Designing a nanobody against an RNA-binding S4 domain-containing protein

An arginine on a loop of the target, paired with two binder aspartates at once, was the most distinctive residue of this site. Elsewhere the surface mixed further arginines with nonpolar leucines, valines and a methionine. The target was an RNA-binding S4 domain-containing protein from the Terrabacteria group, and the binder was a 123-residue nanobody.

Target sequence: MRVDKYLQISQLVRRRVMAQRLCDAGRIQINERRAKPAAPVAVGDVLDVNLGERRLRVRVLHLPASPREAARTAPFEILDQERTGRWP

Starting nanobody: QVQLVESGGGLVQAGGSLRLSCAASGSISDIFLSGWYRQAPGKERELVAAILGDFIIIYADSVKGRFTISRDNAKNTVYLQMNSLKPEDTAVYYCNFVILGDVPDVVLPQDYWGKGTPVTVSS

Here is the predicted structure of the unmutated complex.
Amino acid sequence: MRVDKYLQISQLVRRRVMAQRLCDAGRIQINERRAKPAAPVAVGDVLDVNLGERRLRVRVLHLPASPREAARTAPFEILDQERTGRWP
Amino acid sequence: QVQLVESGGGLVQAGGSLRLSCAASGSISDIFLSGWYRQAPGKERELVAAILGDFIIIYADSVKGRFTISRDNAKNTVYLQMNSLKPEDTAVYYCNFVILGDVPDVVLPQDYWGKGTPVTVSS
Repeated sequence: MRVDKYLQISQLVRRRVMAQRLCDAGRIQINERRAKPAAPVAVGDVLDVNLGERRLRVRVLHLPASPREAARTAPFEILDQERTGRWP
Repeated sequence: QVQLVESGGGLVQAGGSLRLSCAASGSISDIFLSGWYRQAPGKERELVAAILGDFIIIYADSVKGRFTISRDNAKNTVYLQMNSLKPEDTAVYYCNFVILGDVPDVVLPQDYWGKGTPVTVSS
């Protein structure tokens, strides 16, 4: 499954076009490597989402077939939420 | 531009309750995160509760079972219901919105913070 689709179907990012833009802006890493929108996601991968002044890290638990499946069984576990800089 | 207006703080006795509100005004597109952080004197700002996307909810362990976060998407307003308050909950509470921009050439998450709402819990 493409990472841009995974971000949308797991409901981390509401719209797939925004997931693609985050990837293109270098805001998404898979296993500490910058990911293009088409980059494959596998179970056990660590996704890093750079939100500017903080980042969110999650471990992939499964690849949902639908947003409904993602809502019933968590597709990832949250590893941490760290600041990338000082408070504003 | 987005502006945040917080309300609901104040002084309360231990065991009491407060409800914080934070209304986001302006042109709101995709909300990635909305929630509450707090900072006690001499400590770093810490997460209290957040909603990721539309319904993934995170709580700090210290507030689980006592605090409830919710959001009214029609009003772009996030709420924190704080029950069974303890003196260690005393802090300035800041609401936070992380909004994904809609401009094609600028895809930076925009981090918005309220000015802070003091909460004091007396023993």

Every structure and binding verdict here was predicted, with no experiment behind it. Numbering runs sequentially along each chain and follows no antibody scheme. In each round a script made changes to the current lead, the best design so far.

In round 1, Asp30Arg in the binder's CDR1 was a probable impairment, and a large one. The aspartate had packed against target Arg15 and formed a salt bridge with it, whereas the variant could not be placed reliably on the target. Reversing the charge presumably turned an attraction into a repulsion. The starting design remained the lead.

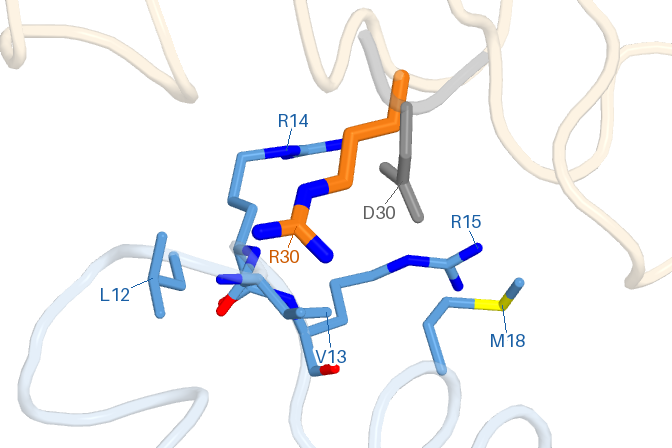
Asp30Arg laid onto the earlier pose near target Arg14, Arg15 and Met18, with the old side chain gray, the new one orange and target residues blue. Dashes in these pictures mark polar contacts in a single prediction; the text goes by what most predictions agree on, which may be fewer bonds.

When Asp30Leu and Leu108Gly were introduced in round 2, predicted binding declined sharply. No dependable pose emerged, and both were dropped. Leucine could not replace the salt bridge to target Arg15, while binder Leu108 in CDR3 had only grazed target Arg27. The lost charge was the likelier cause, although the two changes were not separated.

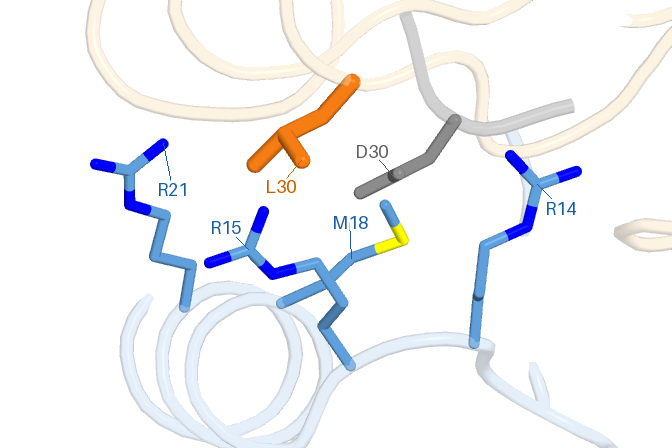
Asp30Leu beside target Arg14, Arg15, Met18 and Arg21.

In round 3, the form with Leu52Gln and Phe55Leu was predicted to perform far worse than the current lead. In CDR2, Leu52 had rested on target Leu12 and Leu56, and Phe55 on target Gln11 and Ala71. The variant had no trustworthy pose and was discarded. A polar amide is costly to bury between leucines, which may explain the result, but the lost ring could also have contributed.

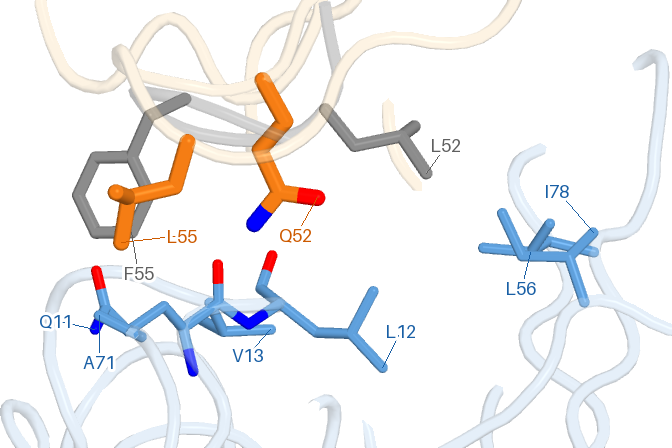
Leu52Gln and Phe55Leu laid onto the earlier pose, with target Gln11, Leu12, Leu56 and Ala71.

The Asp102Trp variant of round 4 roughly kept its predicted affinity. This CDR3 position gave up its salt bridge with target Arg15 and lay against target Arg21 instead, while binder Leu100 gained a contact with target Leu51. An indole can pack well along an arginine, so the new contacts may have offset the lost one. The lead kept Asp102.

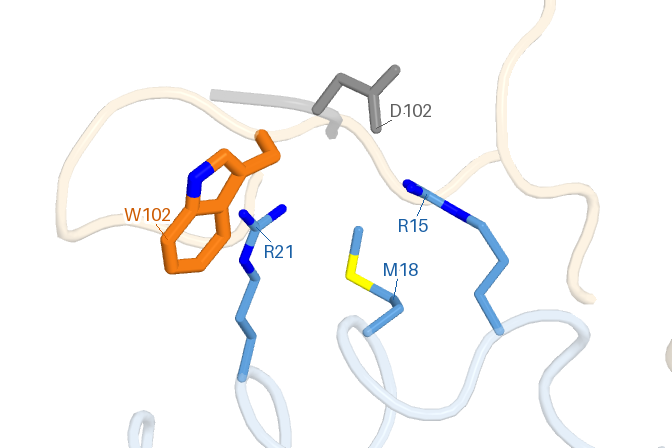
Asp102Trp with target Arg15, Met18 and Arg21.

For Leu100Arg in round 5, the computed verdict was strongly unfavorable. This CDR3 leucine had sat against Met18 and Leu22 on a target helix, and the arginine variant found no convincing placement. A charged group probably suited that greasy patch poorly, especially with target arginines nearby. Leu100 stayed.

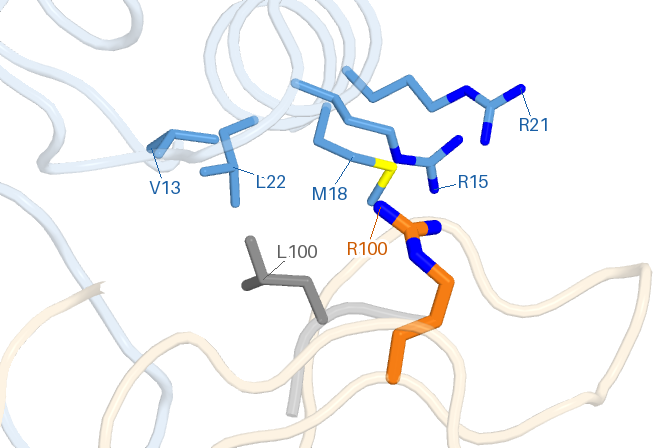
Leu100Arg laid onto the earlier pose among target Arg15, Met18, Arg21 and Leu22.

Round 6 brought Asp30Asn, a probable impairment. Asparagine nearly matches aspartate in shape but cannot form a salt bridge with target Arg15, and the pose again became uncertain. The loss was smaller than with arginine, yet it suggested that the negative charge itself mattered. The change was not kept.

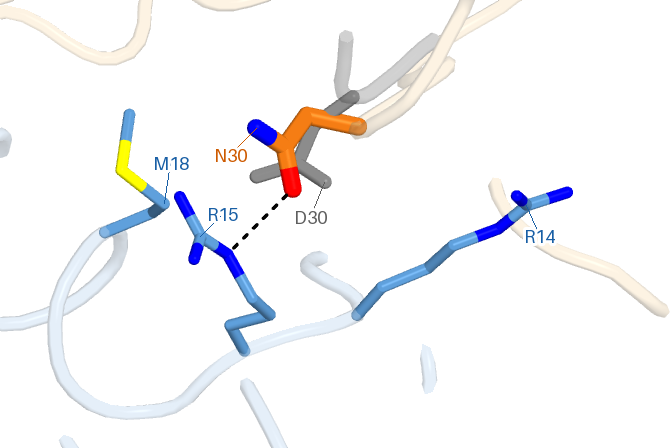
Asp30Asn near target Arg14, Arg15 and Met18.

With Gly53Leu and Asp111Gly in round 7, modelled binding fell steeply. Gly53 in CDR2 had just brushed target Gln11. Asp111 in CDR3 had formed a salt bridge with target Arg54, though it also lay near the like charge of target Glu53. Without a reliable pose, crowding at one position could not be told apart from a lost ion pair at the other. Neither change survived.

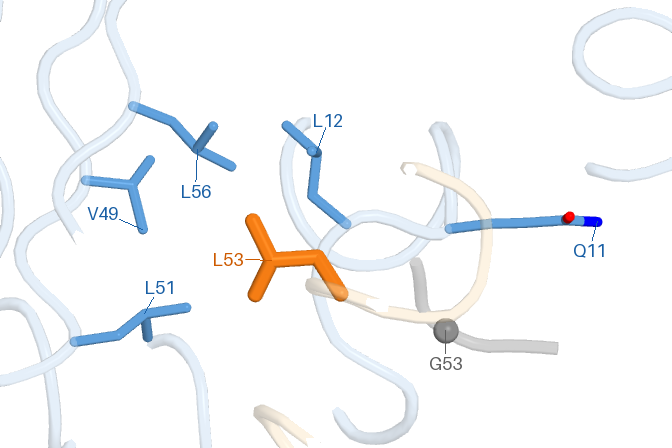
Gly53Leu with target Gln11, Leu12, Val49, Leu51 and Leu56.

In round 8, the Gly53Glu form was expected to bind far worse than the current lead. It could not be positioned with confidence and was set aside. Glycine's faint contact with target Gln11 did not explain so large a loss. Perhaps the loop had no room for a side chain, or needed backbone angles that glycine adopts most easily.

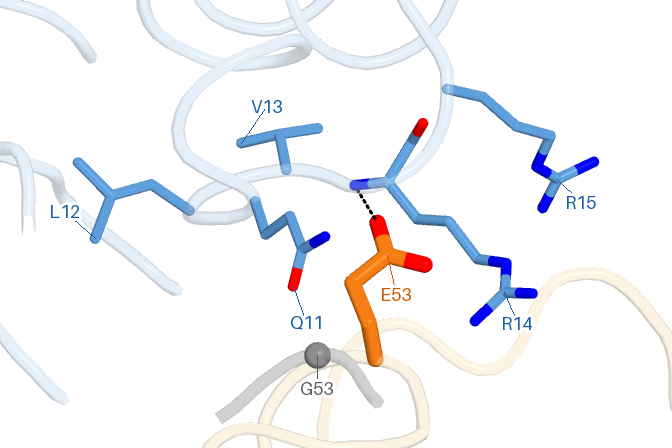
Gly53Glu beside target residues Gln11 through Arg15.

The round 9 variant, carrying Phe55Ile and Val103Leu, gained predicted affinity. Binder Ile55 met target Gln11 and Ala71 as phenylalanine had, and Leu103 in CDR3, like valine, hardly reached target Arg21. Binder framework residues Arg45 and Trp113 lost their packing against target Trp87, and Arg45 gained a backbone hydrogen bond with target Arg86. Binder Asp111 also no longer lay close to target Glu53, which may have eased a repulsion. The local contacts did not explain the gain, and neither change could be credited alone. Both entered the new lead.

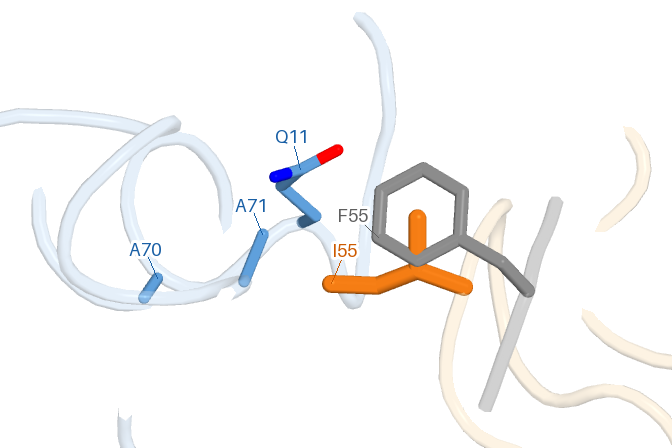
Phe55Ile with target Gln11, Ala70 and Ala71.

For Asp30Tyr in round 10, the predicted verdict was heavily unfavorable. A bulky neutral ring replaced the carboxylate that had paired with target Arg15, and no credible pose remained. This again pointed to a need for negative charge, and the lead was unchanged.

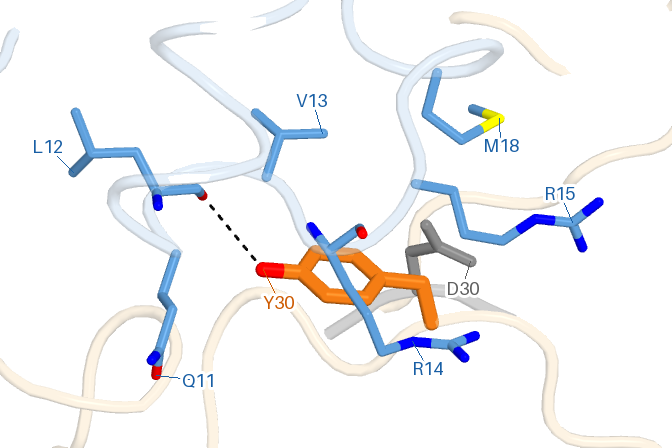
Asp30Tyr near target Val13, Arg14, Arg15 and Met18.

Round 11 paired Asp30Thr with Val106Leu, a probable severe impairment. Val106 in CDR3 had made no consistent target contact, so suspicion fell on threonine, which could not supply the salt bridge to target Arg15. The complex was too uncertain to confirm this, and the pair was dropped.

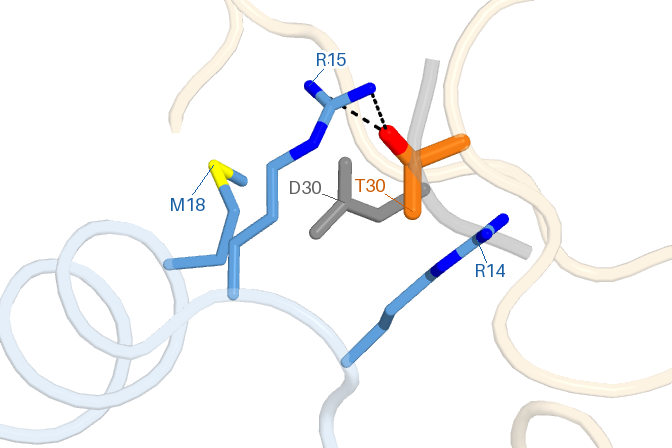
Asp30Thr with target Arg14, Arg15 and Met18.

When Leu100Phe was introduced in round 12, predicted binding declined. The ring kept leucine's contacts with target Met18 and Leu22 and reached target Leu51, and new packing appeared at binder Arg45, Ile55 and Val98. However, Phe32 in the binder's CDR1 lost its contacts with target Val13, Val49 and Leu56. The larger side chain seemed to gain its own contacts at the expense of a well-seated neighbor. The lead retained leucine.

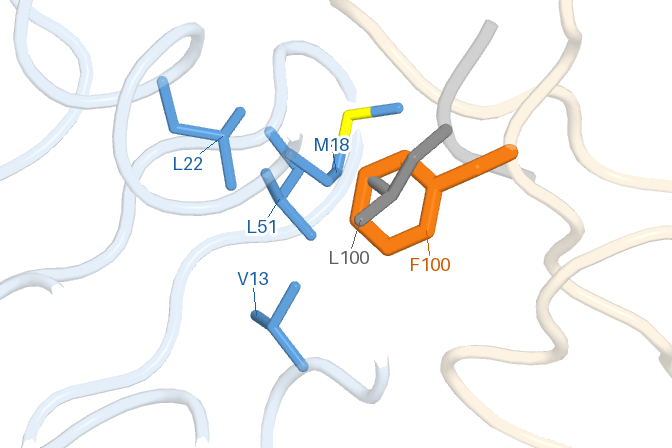
Leu100Phe among target Val13, Met18, Leu22 and Leu51.

In round 13, the form with Gly101Ile and Leu103Tyr, both in CDR3, was computed to perform worse than the current lead. Gly101 had lightly touched target Met18 and Arg21, whereas isoleucine made no lasting contact. Position 103 went from skimming target Arg21 to a backbone hydrogen bond with it. Despite some new packing nearby, binder Phe32 lost target Val13, binder Leu100 lost target Leu22, and the backbone bond to target Arg86 disappeared. A reshaped loop may have loosened the nonpolar fit, and both changes were left behind.

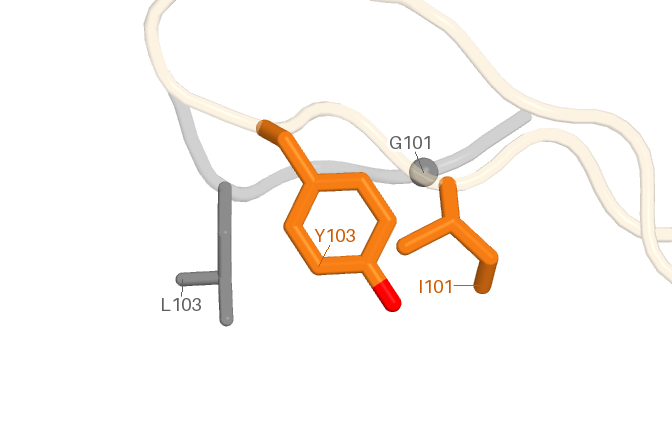
Gly101Ile and Leu103Tyr, with no target residue near enough to be drawn.

The Leu103Trp and Asp111Tyr variant of round 14 lost much of its predicted affinity. Leu103 had been marginal at target Arg21, while Asp111 had paired with target Arg54. As in round 7, a variant lacking that aspartate had no settled pose and was rejected. This hinted that the salt bridge mattered, although Asp111 was never changed alone.

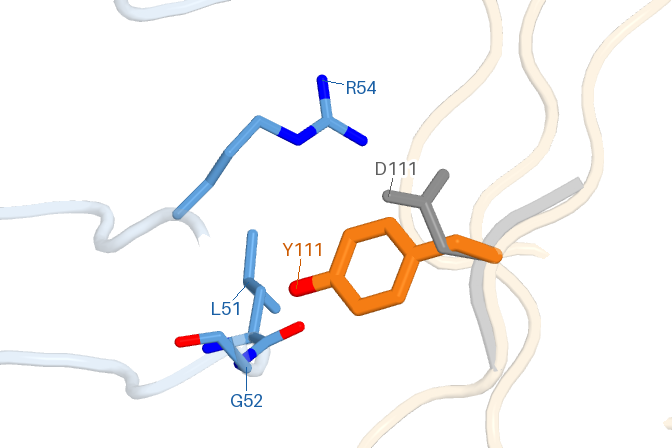
Asp111Tyr laid onto the earlier pose beside target Leu51, Gly52 and Arg54.

For Asp30Glu with Asp54Gln in round 15, the computed verdict was favorable. Glu30 kept the salt bridge to target Arg15 and, being one carbon longer, could also pack against target Arg14 and hydrogen-bond to its backbone. In CDR2, position 54 traded a salt bridge with target Arg14 for packing against target Gln11 and Arg14, plus a backbone-to-backbone hydrogen bond with that glutamine. Binder Arg71 no longer sat close to the like charge of target Arg14, and binder Arg45 lost its bond to target Arg86. Either change could have driven the gain, and both were carried forward.

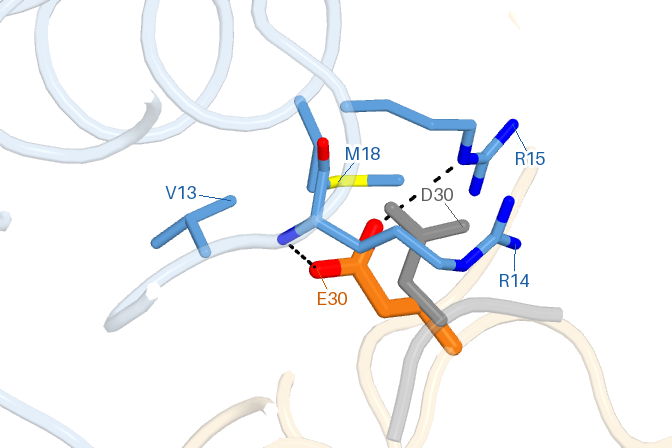
Asp30Glu with target Val13, Arg14, Arg15 and Met18.

In round 16, Val98Ile in CDR3 was a probable improvement. Valine had scarcely met target Arg54, whereas isoleucine packed against both that arginine and target Leu51, so its extra carbon plausibly filled a small gap. Binder Asp102 and Leu108 gained backbone hydrogen bonds with target Arg21 and Arg27, respectively, while binder Val107 lost its packing against target Arg21. The change was kept.

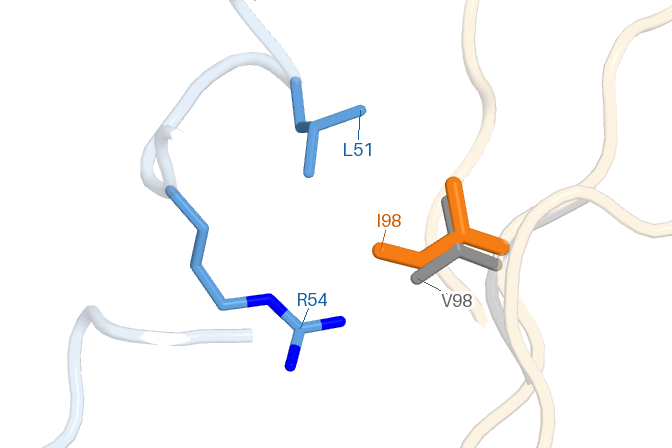
Val98Ile beside target Leu51 and Arg54.

The best design overall thus carried Asp30Glu, Asp54Gln, Phe55Ile, Val98Ile and Val103Leu. It was predicted to bind far better than the starting nanobody, with a confidently modelled interface.

Final nanobody: QVQLVESGGGLVQAGGSLRLSCAASGSISEIFLSGWYRQAPGKERELVAAILGQIIIIYADSVKGRFTISRDNAKNTVYLQMNSLKPEDTAVYYCNFIILGDLPDVVLPQDYWGKGTPVTVSS

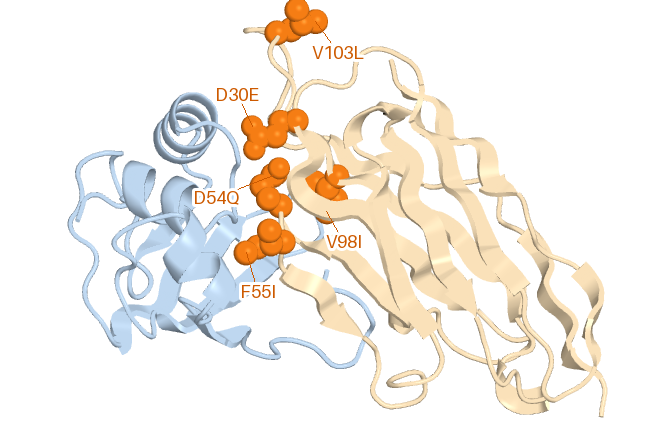
The whole final complex, with the target pale blue, the binder pale orange and side chains that differ from the start as orange spheres.

The predictions favored a binder that met the target's arginines with acids and its nonpolar surface with closely fitted side chains. Binder position 30 needed a carboxylate for target Arg15, and Asp111 probably served target Arg54 likewise, whereas the acid at position 102 was replaceable. On the binder, Phe32 and Leu52 covered the patch around target Leu12 and Leu56, Leu100 covered target Met18 and Leu22, and Ile98 added packing at target Leu51 and Arg54. Binder Gln54 and Ile55 lay against target Gln11, though each arrived with a second change. The predictions argued against neutral or positive residues at binder position 30, a side chain at 53, arginine or an aromatic ring at 100 and, less certainly, a polar residue at 52. Extra contacts did not pay when they came with a looser fit for binder Phe32.